# Minibinder designs against a bacterial DUF6922 domain-containing protein

Target, a bacterial DUF6922 domain-containing protein: MNKIPEKLQVLFPSTEIQNLDTKKDKNYIIQTLVKNSTLEGWNWMLKNYSSEDISSTIKKSRILTPKEIYFWCYYLNIPQKEVLCLNKDLQKMPRTSWAY

Starting minibinder: GEEEVRRLLRRVKREVEEAAEAGRAEEAVERLQRRHPHLFQGLIGIAADHLMKFRERGAESEEAKREFVESFMKFFESLALGQAQVEAEEAAAN

Modelled complex:
Amino acid sequence: MNKIPEKLQVLFPSTEIQNLDTKKDKNYIIQTLVKNSTLEGWNWMLKNYSSEDISSTIKKSRILTPKEIYFWCYYLNIPQKEVLCLNKDLQKMPRTSWAY
Amino acid sequence: GEEEVRRLLRRVKREVEEAAEAGRAEEAVERLQRRHPHLFQGLIGIAADHLMKFRERGAESEEAKREFVESFMKFFESLALGQAQVEAEEAAAN
Repeated sequence: MNKIPEKLQVLFPSTEIQNLDTKKDKNYIIQTLVKNSTLEGWNWMLKNYSSEDISSTIKKSRILTPKEIYFWCYYLNIPQKEVLCLNKDLQKMPRTSWAY
Repeated sequence: GEEEVRRLLRRVKREVEEAAEAGRAEEAVERLQRRHPHLFQGLIGIAADHLMKFRERGAESEEAKREFVESFMKFFESLALGQAQVEAEEAAAN
């Protein structure tokens, strides 16, 4: 897995990219790149993370919009009922029972 | 709705097939981006990845052309279905 290129720093306004661990922080990195998408950011993400990692992040995300999530659901064949942002039953649960 | 998306996908597939056959796949993708800016918003990197893989595989072979069309159309279909679902959801909310 390659380091995050320094030119992508602008996509991470709250964190210095040298402080990120691409394995430990993968959910945060994937969400940020989906949300603050640029050509280079998305290309780096697709080269460095598996569809399983991206799918797991999409399912658990609390910050992605339905527009962002629907594309990935169709593209990666993610069952929409497993996605937190699309499943009202999951949204009714207390936050302490949700994924991080 | 659904009939409109289906007509769009058929037209786009024909356009992409013809462009790939003529060696002009990049021009077709650029045209589609200009025609459908909301669909490609934030997703252009995936389109570029498909074009790069097509060129790397030797875009002259019929197999490579077929694979490019298939993979790009999966991407474009996902854009169109996702957008249609957003629009349906917004209409229901209003």

All structures here are models, so every effect on binding is a prediction, not a measurement.

## The binder's third and fourth helices

Design 1 makes two mutations in the binder's helix 4, Ser78Arg and Leu79Met. Ser78 lies against target Phe71, Tyr74 and Tyr75 and hydrogen-bonds to the Tyr75 backbone, while Leu79 touches Phe71. Predicted affinity is far lower, with no reliable placement of the binder. Arginine may be too large for the serine's space, though the methionine could also contribute. The starting sequence remains the working design.

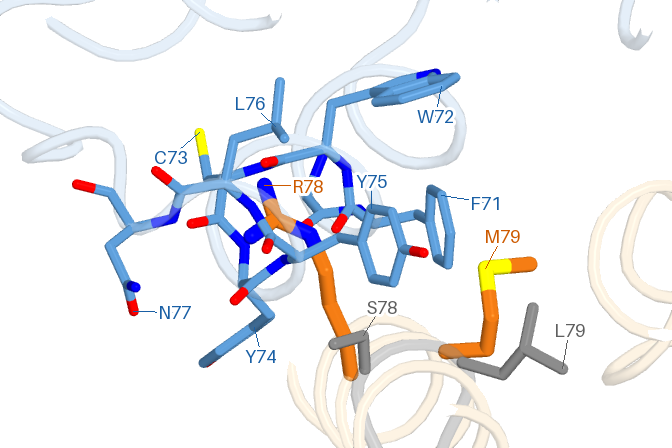
Ser78Arg and Leu79Met overlaid on the earlier pose near target Phe71, Tyr74 and Tyr75, with old side chains gray, new ones orange and target residues blue. Here and below, any dashes link polar atoms that lie close in one sampled model; the text follows the consensus of the predictions, so the two can differ.

Design 2 introduces Ile44Glu in helix 3, where the isoleucine has no consistent contact with the target. The modelled interface improves, and this becomes the working design. The glutamate makes no stable contact either, and binder Ser78 loses touch with target Tyr74, so the contacts do not explain the gain.

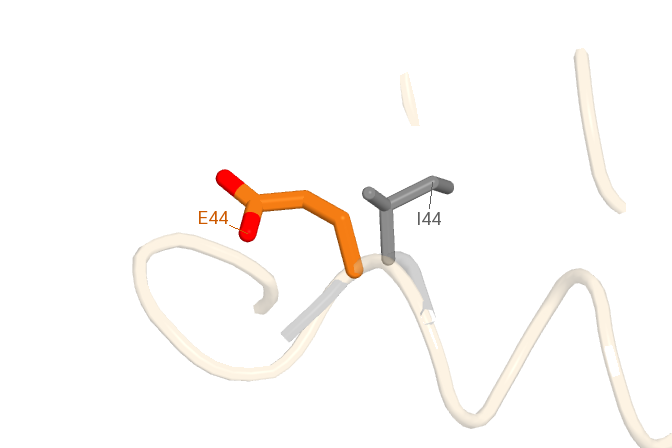
Ile44Glu, with the old binder laid onto the new pose and no target residue near enough to draw.

Design 3 pairs Phe54Ala in helix 3 with Gly82Ala in helix 4. Phe54 has no regular target contact, and Gly82 only grazes target Tyr70, Phe71 and Tyr74. Predicted affinity is essentially unchanged, and neither mutation is kept. Ala54 stays out of contact, while Ala82 settles against Tyr70 and Phe71 and binder Glu89 loses its packing with Tyr70. A methyl group seems to fit at 82 without evident benefit.

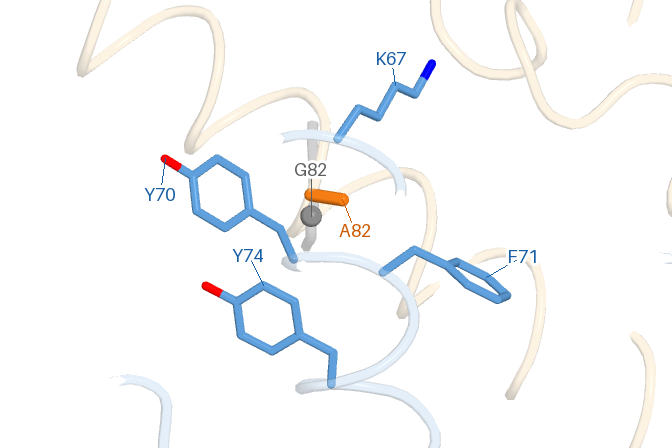
Gly82Ala beside target Lys67, Tyr70, Phe71 and Tyr74.

Design 4 combines Ile46Leu and Leu81Phe. In helix 3, Ile46 touches target Ser37, Thr38 and Trp42; in helix 4, Leu81 rests on target Tyr74. The modelled interface deteriorates. Leu46 keeps only Trp42, Phe81 reaches nothing beyond Tyr74, and binder Phe75 parts from Trp42. Isoleucine's branching may suit this site better than leucine's, but either mutation could be responsible.

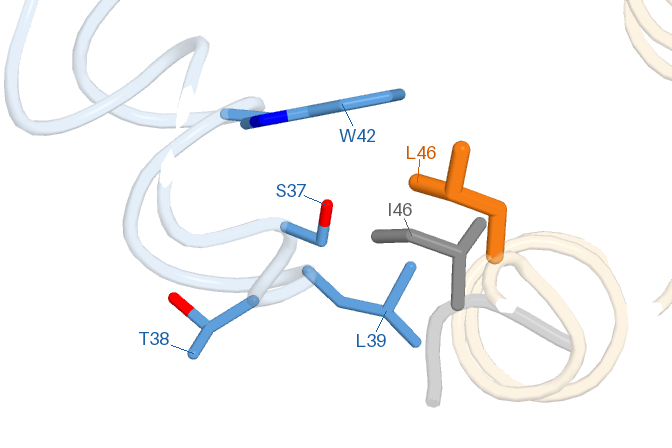
Ile46Leu with target Ser37, Thr38, Leu39 and Trp42.

## Along the target's aromatic face

Design 5 carries His50Ala in helix 3 and Glu89Phe in helix 4, replacing residues that touch target Leu39 and Tyr70, respectively. Predicted affinity is much lower. The binder shifts, and although Phe89 meets both Pro66 and Tyr70 of the target, Ala50 loses its contact. Binder Asp49 also leaves Leu39, and Ile46 leaves target Thr38. The new packing at the end of helix 4 apparently cannot offset a loosened helix 3.

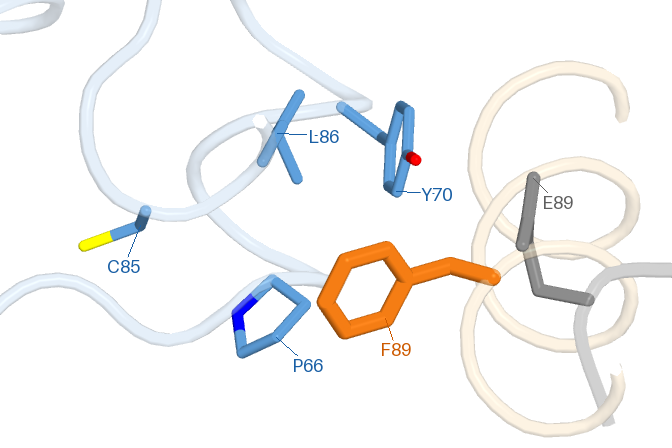
Leu-, cysteine- and ring-bearing target residues Leu86, Cys85, Pro66 and Tyr70 around Glu89Phe.

Design 6 changes only the leucine that rests on target Tyr74, through Leu81Thr. The modelled interface deteriorates sharply. Threonine still touches Tyr74, but being shorter and more polar it probably covers the ring less well.

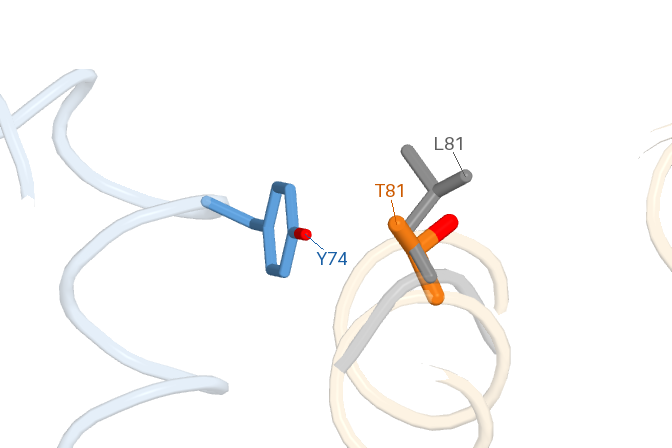
Leu81Thr next to target Tyr74.

In design 7, Leu79Ala trims a helix 4 side chain that leans on target Phe71. Predicted affinity is lower. Alanine still reaches Phe71, but binder Phe75 loses target Trp42, and binder Leu39 loses a backbone hydrogen bond to target Lys67. The leucine may therefore help hold other interface residues in position.

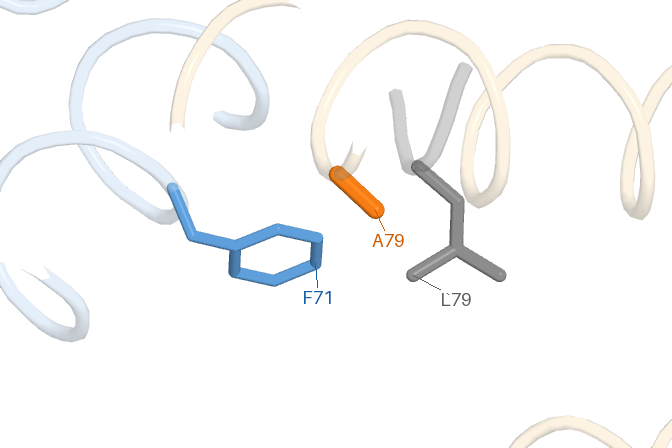
Leu79Ala next to target Phe71.

Design 8 tests Ser78Val alone. In the working design, the serine touches target Phe71 and Tyr75 and hydrogen-bonds to the latter's backbone. The result is a far lower predicted affinity. Valine keeps both ring contacts but cannot form the bond, and binder Phe75 again parts from target Trp42. The site likely needs a small, unbranched hydrogen-bond donor.

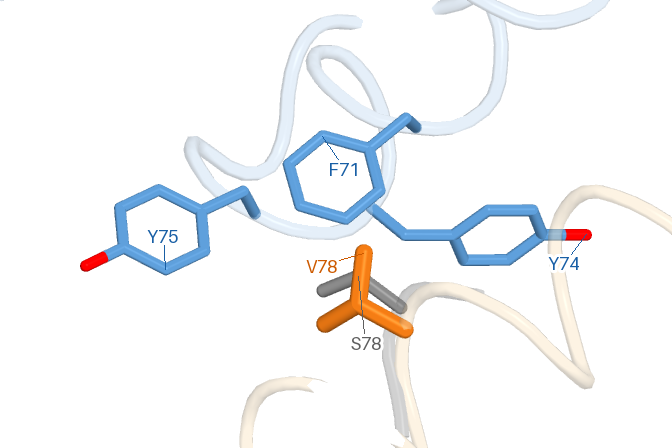
Ser78Val among target Phe71, Tyr74 and Tyr75.

## The loop before helix 3 and the face of helix 4

Design 9 alters the binder's loop with His38Tyr and Leu43Lys. His38 makes a backbone hydrogen bond to target Lys67, and Leu43 touches target Phe71. Predicted affinity is higher, so both mutations join Glu44 in the working design. Tyr38 preserves the bond, Lys43 lies against target Trp42, and binder Ser78 regains Tyr74. Meanwhile, binder Leu39 and Gln41 lose backbone bonds to Lys67, and Ile46 leaves target Ser37. Lysine may suit an aromatic edge because its chain can cover a ring while its charge stays solvated, but the credit belongs to the pair.

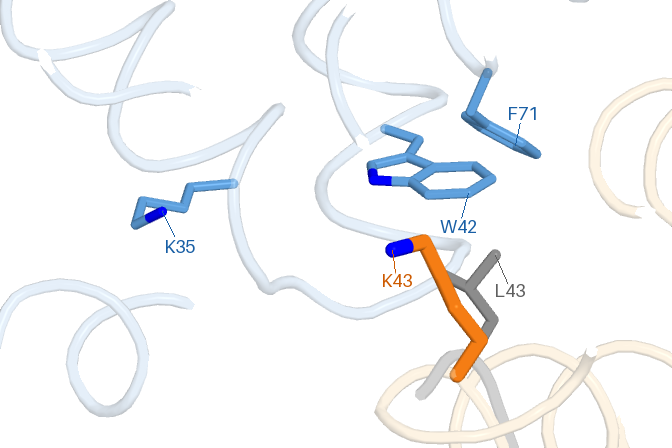
Leu43Lys with target Lys35, Trp42 and Phe71.

Design 10 places Gln85Ala and Ala88Glu in helix 4. Gln85 touches target Tyr70 and hydrogen-bonds to target Tyr74 and Gln80, whereas Ala88 has no lasting contact. The modelled interface is about as good as before, and the pair is not carried forward. Ala85 retains only Tyr70, Glu88 finds no steady partner, and binder Glu89 gains a hydrogen bond to Tyr70. The glutamine's bonds appear dispensable, unless that new bond compensates.

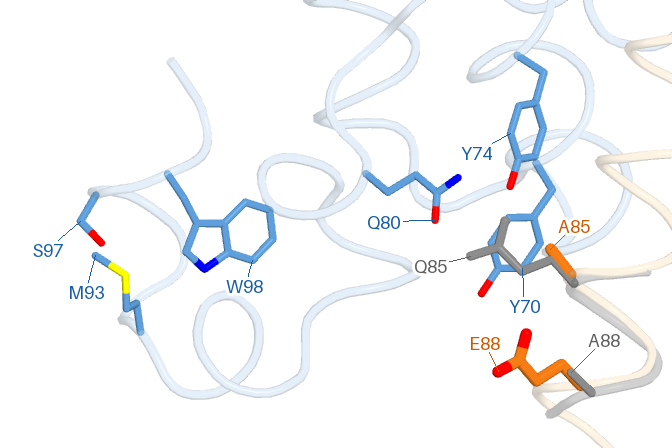
Gln85Ala and Ala88Glu near target Tyr70, Tyr74, Gln80 and Trp98.

Design 11 combines Leu81Ala, at the contact with target Tyr74, and Ala88His, at a position without a steady contact. Predicted affinity is far lower, and the model cannot settle on a binding position. Shortening Leu81 is the likelier cause, given the result with threonine, although the histidine is not tested alone.

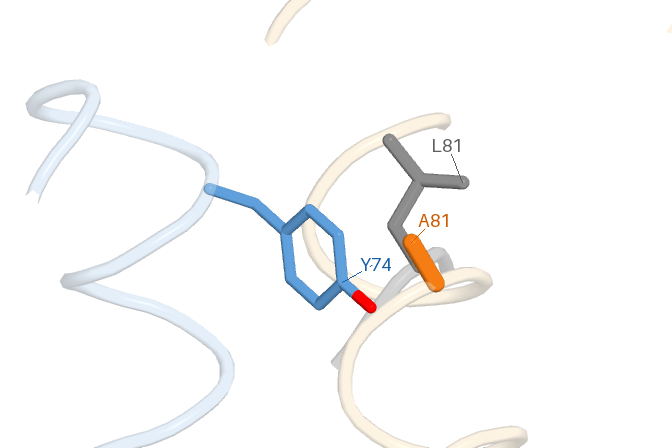
Leu81Ala beside target Tyr74.

Design 12 brings together Leu39Ala in the loop and Lys74Tyr in helix 4. Binder Leu39 just brushes target Lys67, while binder Lys74 lies along target Tyr75 and hydrogen-bonds to its backbone. The modelled interface deteriorates severely, leaving no trustworthy pose. A rigid tyrosine may be unable to reproduce the lysine's bond, or the loop may need its leucine for support.

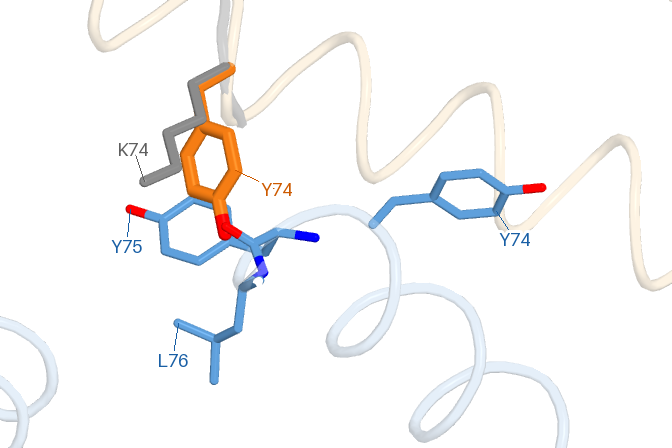
Lys74Tyr laid onto the earlier pose, with target Tyr74, Tyr75 and Leu76.

Design 13 makes Asp49Gly in helix 3 and Ser78Thr. Asp49 touches target Leu39 and hydrogen-bonds to its backbone; Ser78 contacts target Phe71, Tyr74 and Tyr75 and bonds to the Tyr75 backbone. Predicted affinity is again much lower. Gly49 hardly reaches Leu39, and Thr78 keeps the ring contacts but loses the bond despite its hydroxyl. New contacts from binder Lys43, Ile46 and Gln83, to target Phe71, Leu39 and Lys67 respectively, do not make up for this. Threonine's methyl group may misalign the hydroxyl, and glycine may also weaken the helix.

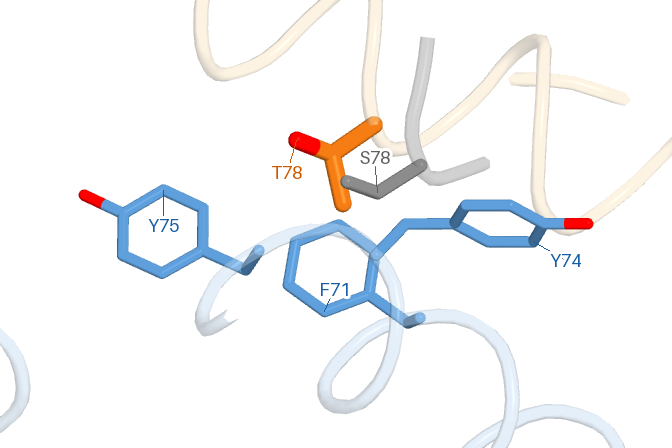
Ser78Thr among target Phe71, Tyr74 and Tyr75.

Design 14 pairs Tyr38Phe with Phe75Glu. Binder Tyr38 has a backbone hydrogen bond to target Lys67, and binder Phe75 sits against target Trp42 and Phe71. The modelled interface deteriorates greatly, with no dependable pose. Placing a charge among those rings is a more plausible cause than losing the loop's hydroxyl, but the effects are not separated.

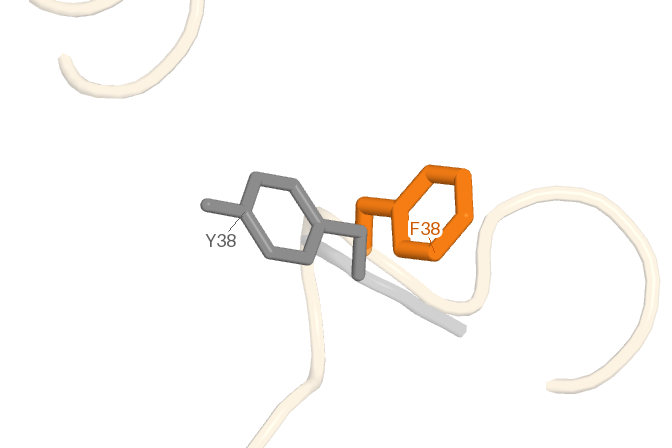
Tyr38Phe laid onto the earlier pose, with no target residue close enough to draw.

## Around the target's Ser37 loop and Trp42

Design 15 introduces Asp49Tyr and Gln85Met. Asp49 touches target Leu39 and bonds to its backbone, while Gln85 touches target Tyr70 and bonds to target Tyr74 and Gln80. The modelled interface improves, and both mutations enter the working design. In a shifted pose, Tyr49 spans target Leu39, Trp42 and Leu46, and Met85 keeps only Tyr70. Binder Gly42 gains a backbone-to-backbone hydrogen bond with target Ser37, Tyr38 now lies against Lys67, and Lys43 moves from Trp42 to Phe71. Binder Ile46 and His50 give up target Thr38 and Leu39, respectively. Wider coverage of a hydrophobic patch by the tyrosine is a plausible explanation, though neither mutation is isolated.

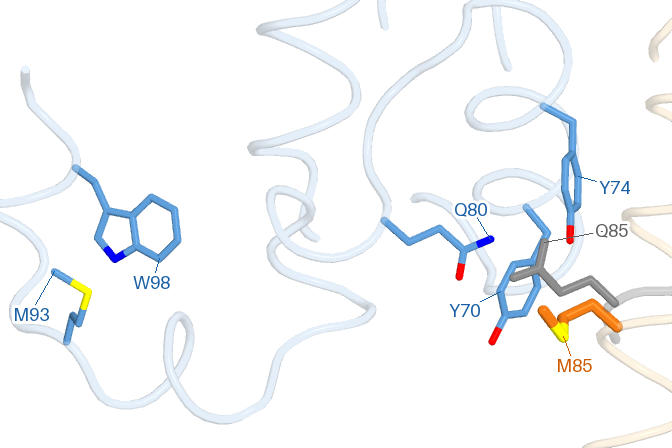
Gln85Met near target Tyr70, Tyr74, Gln80, Met93 and Trp98.

Design 16 combines Gly45Gln in helix 3 with Phe75Trp. Gly45 hydrogen-bonds to target Ser37, backbone to backbone, and Phe75 now touches target Phe71 and Tyr75. Predicted affinity is far lower. Gln45 instead meets target Thr38 and bonds to the target Leu39 backbone, while Trp75 trades Tyr75 for Trp42. Binder Gly42 loses its Ser37 bond, Tyr38 its packing with Lys67, and Lys43 its contact with Phe71. Either larger side chain could be pushing the loop away.

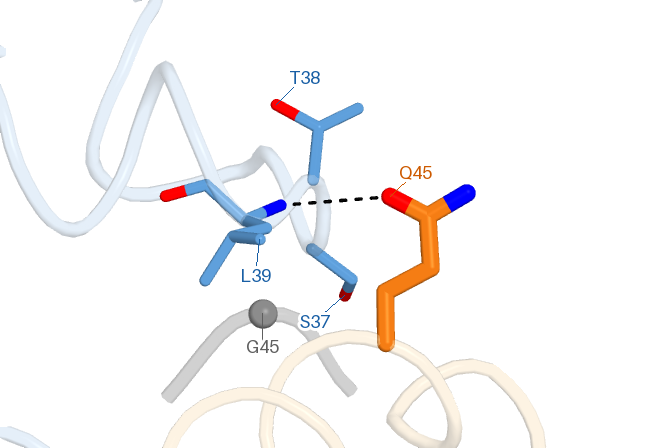
Gly45Gln beside target Ser37, Thr38 and Leu39.

Design 17 has the single loop mutation Gly42Ser, at the glycine whose backbone bonds to that of target Ser37. The modelled interface deteriorates markedly. Serine touches and hydrogen-bonds to Ser37, but the backbone pairing is gone and the binder shifts. Binder Tyr38 loses target Lys67 entirely, and Lys43 exchanges target Trp72 for Trp42. Binder Ile46 and Tyr49 newly reach target Leu46 and Lys47, respectively. Even a small side chain seems to disturb the close backbone approach that glycine allows.

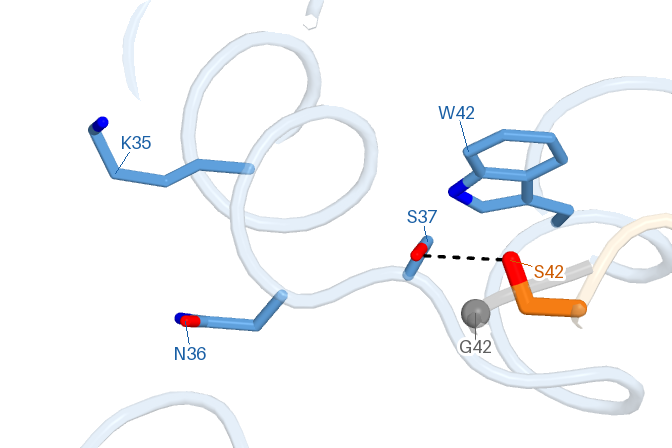
Gly42Ser with target Lys35, Asn36, Ser37 and Trp42.

Design 18 joins Tyr49Phe to Ser78Ile. Tyr49 covers target Leu39, Trp42 and Leu46, and Ser78 holds its ring contacts and its bond to the target Tyr75 backbone. Predicted affinity is far lower, and no reliable complex emerges. Isoleucine probably repeats the problem seen with valine at 78, so this says little about the tyrosine's hydroxyl.

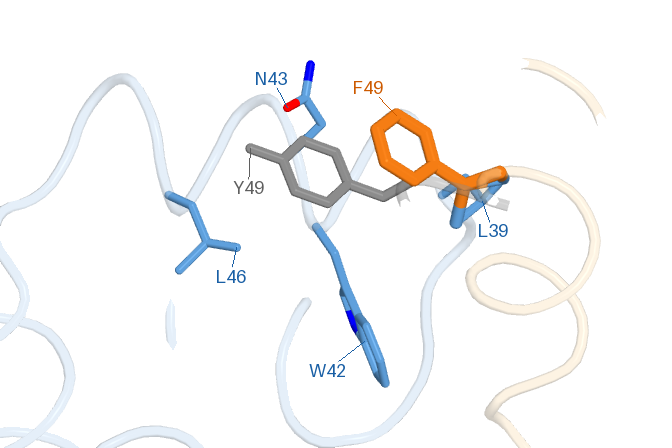
Tyr49Phe with target Leu39, Trp42, Asn43 and Leu46.

## What the target wants from a binder

Design 15 is the best overall, carrying His38Tyr, Leu43Lys, Ile44Glu, Asp49Tyr and Gln85Met. Its predicted affinity is far higher than the start's, and its interface is modelled with confidence.

Final minibinder: GEEEVRRLLRRVKREVEEAAEAGRAEEAVERLQRRHPYLFQGKEGIAAYHLMKFRERGAESEEAKREFVESFMKFFESLALGQAMVEAEEAAAN

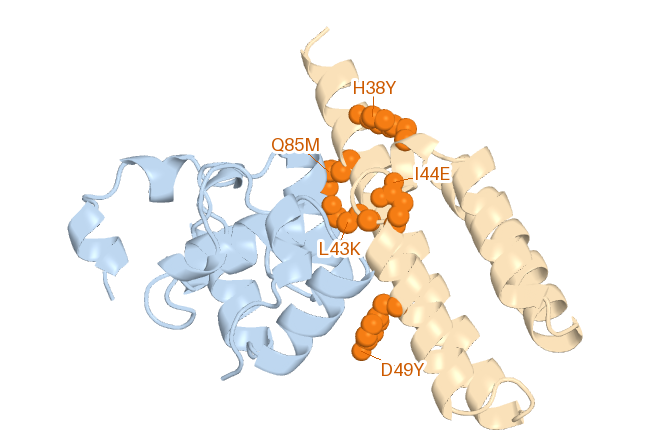
The final complex, with the target pale blue, the binder pale orange and side chains that differ from the start as orange spheres.

The predictions favor a helix 4 fitted closely to target Tyr70, Phe71, Tyr74 and Tyr75. Binder position 78 prefers serine, small and able to bond to the Tyr75 backbone, and positions 79 and 81 prefer full-length leucines. On evidence from paired mutations only, Lys74 and Phe75 are also worth keeping. Met85, Val86 and Glu89 cover Tyr70, with position 85 appearing fairly tolerant.

In the loop and helix 3, the models favor glycine at 42, and probably at 45, for backbone bonds to target Ser37. Binder Ile46 fills the space by target Trp42 and Phe71, and the large ring of Tyr49 covers target Leu39, Trp42 and Leu46. Tyr38 and Lys43 are favored as a pair, and Glu44 helps for reasons the contacts do not show.

The predictions argue against branched or bulky residues at 78, shorter ones at 79 and 81, a side chain at 42 and, less certainly, a charge at 75. New contacts are a poor trade when they come with the loss of these close fits and backbone hydrogen bonds.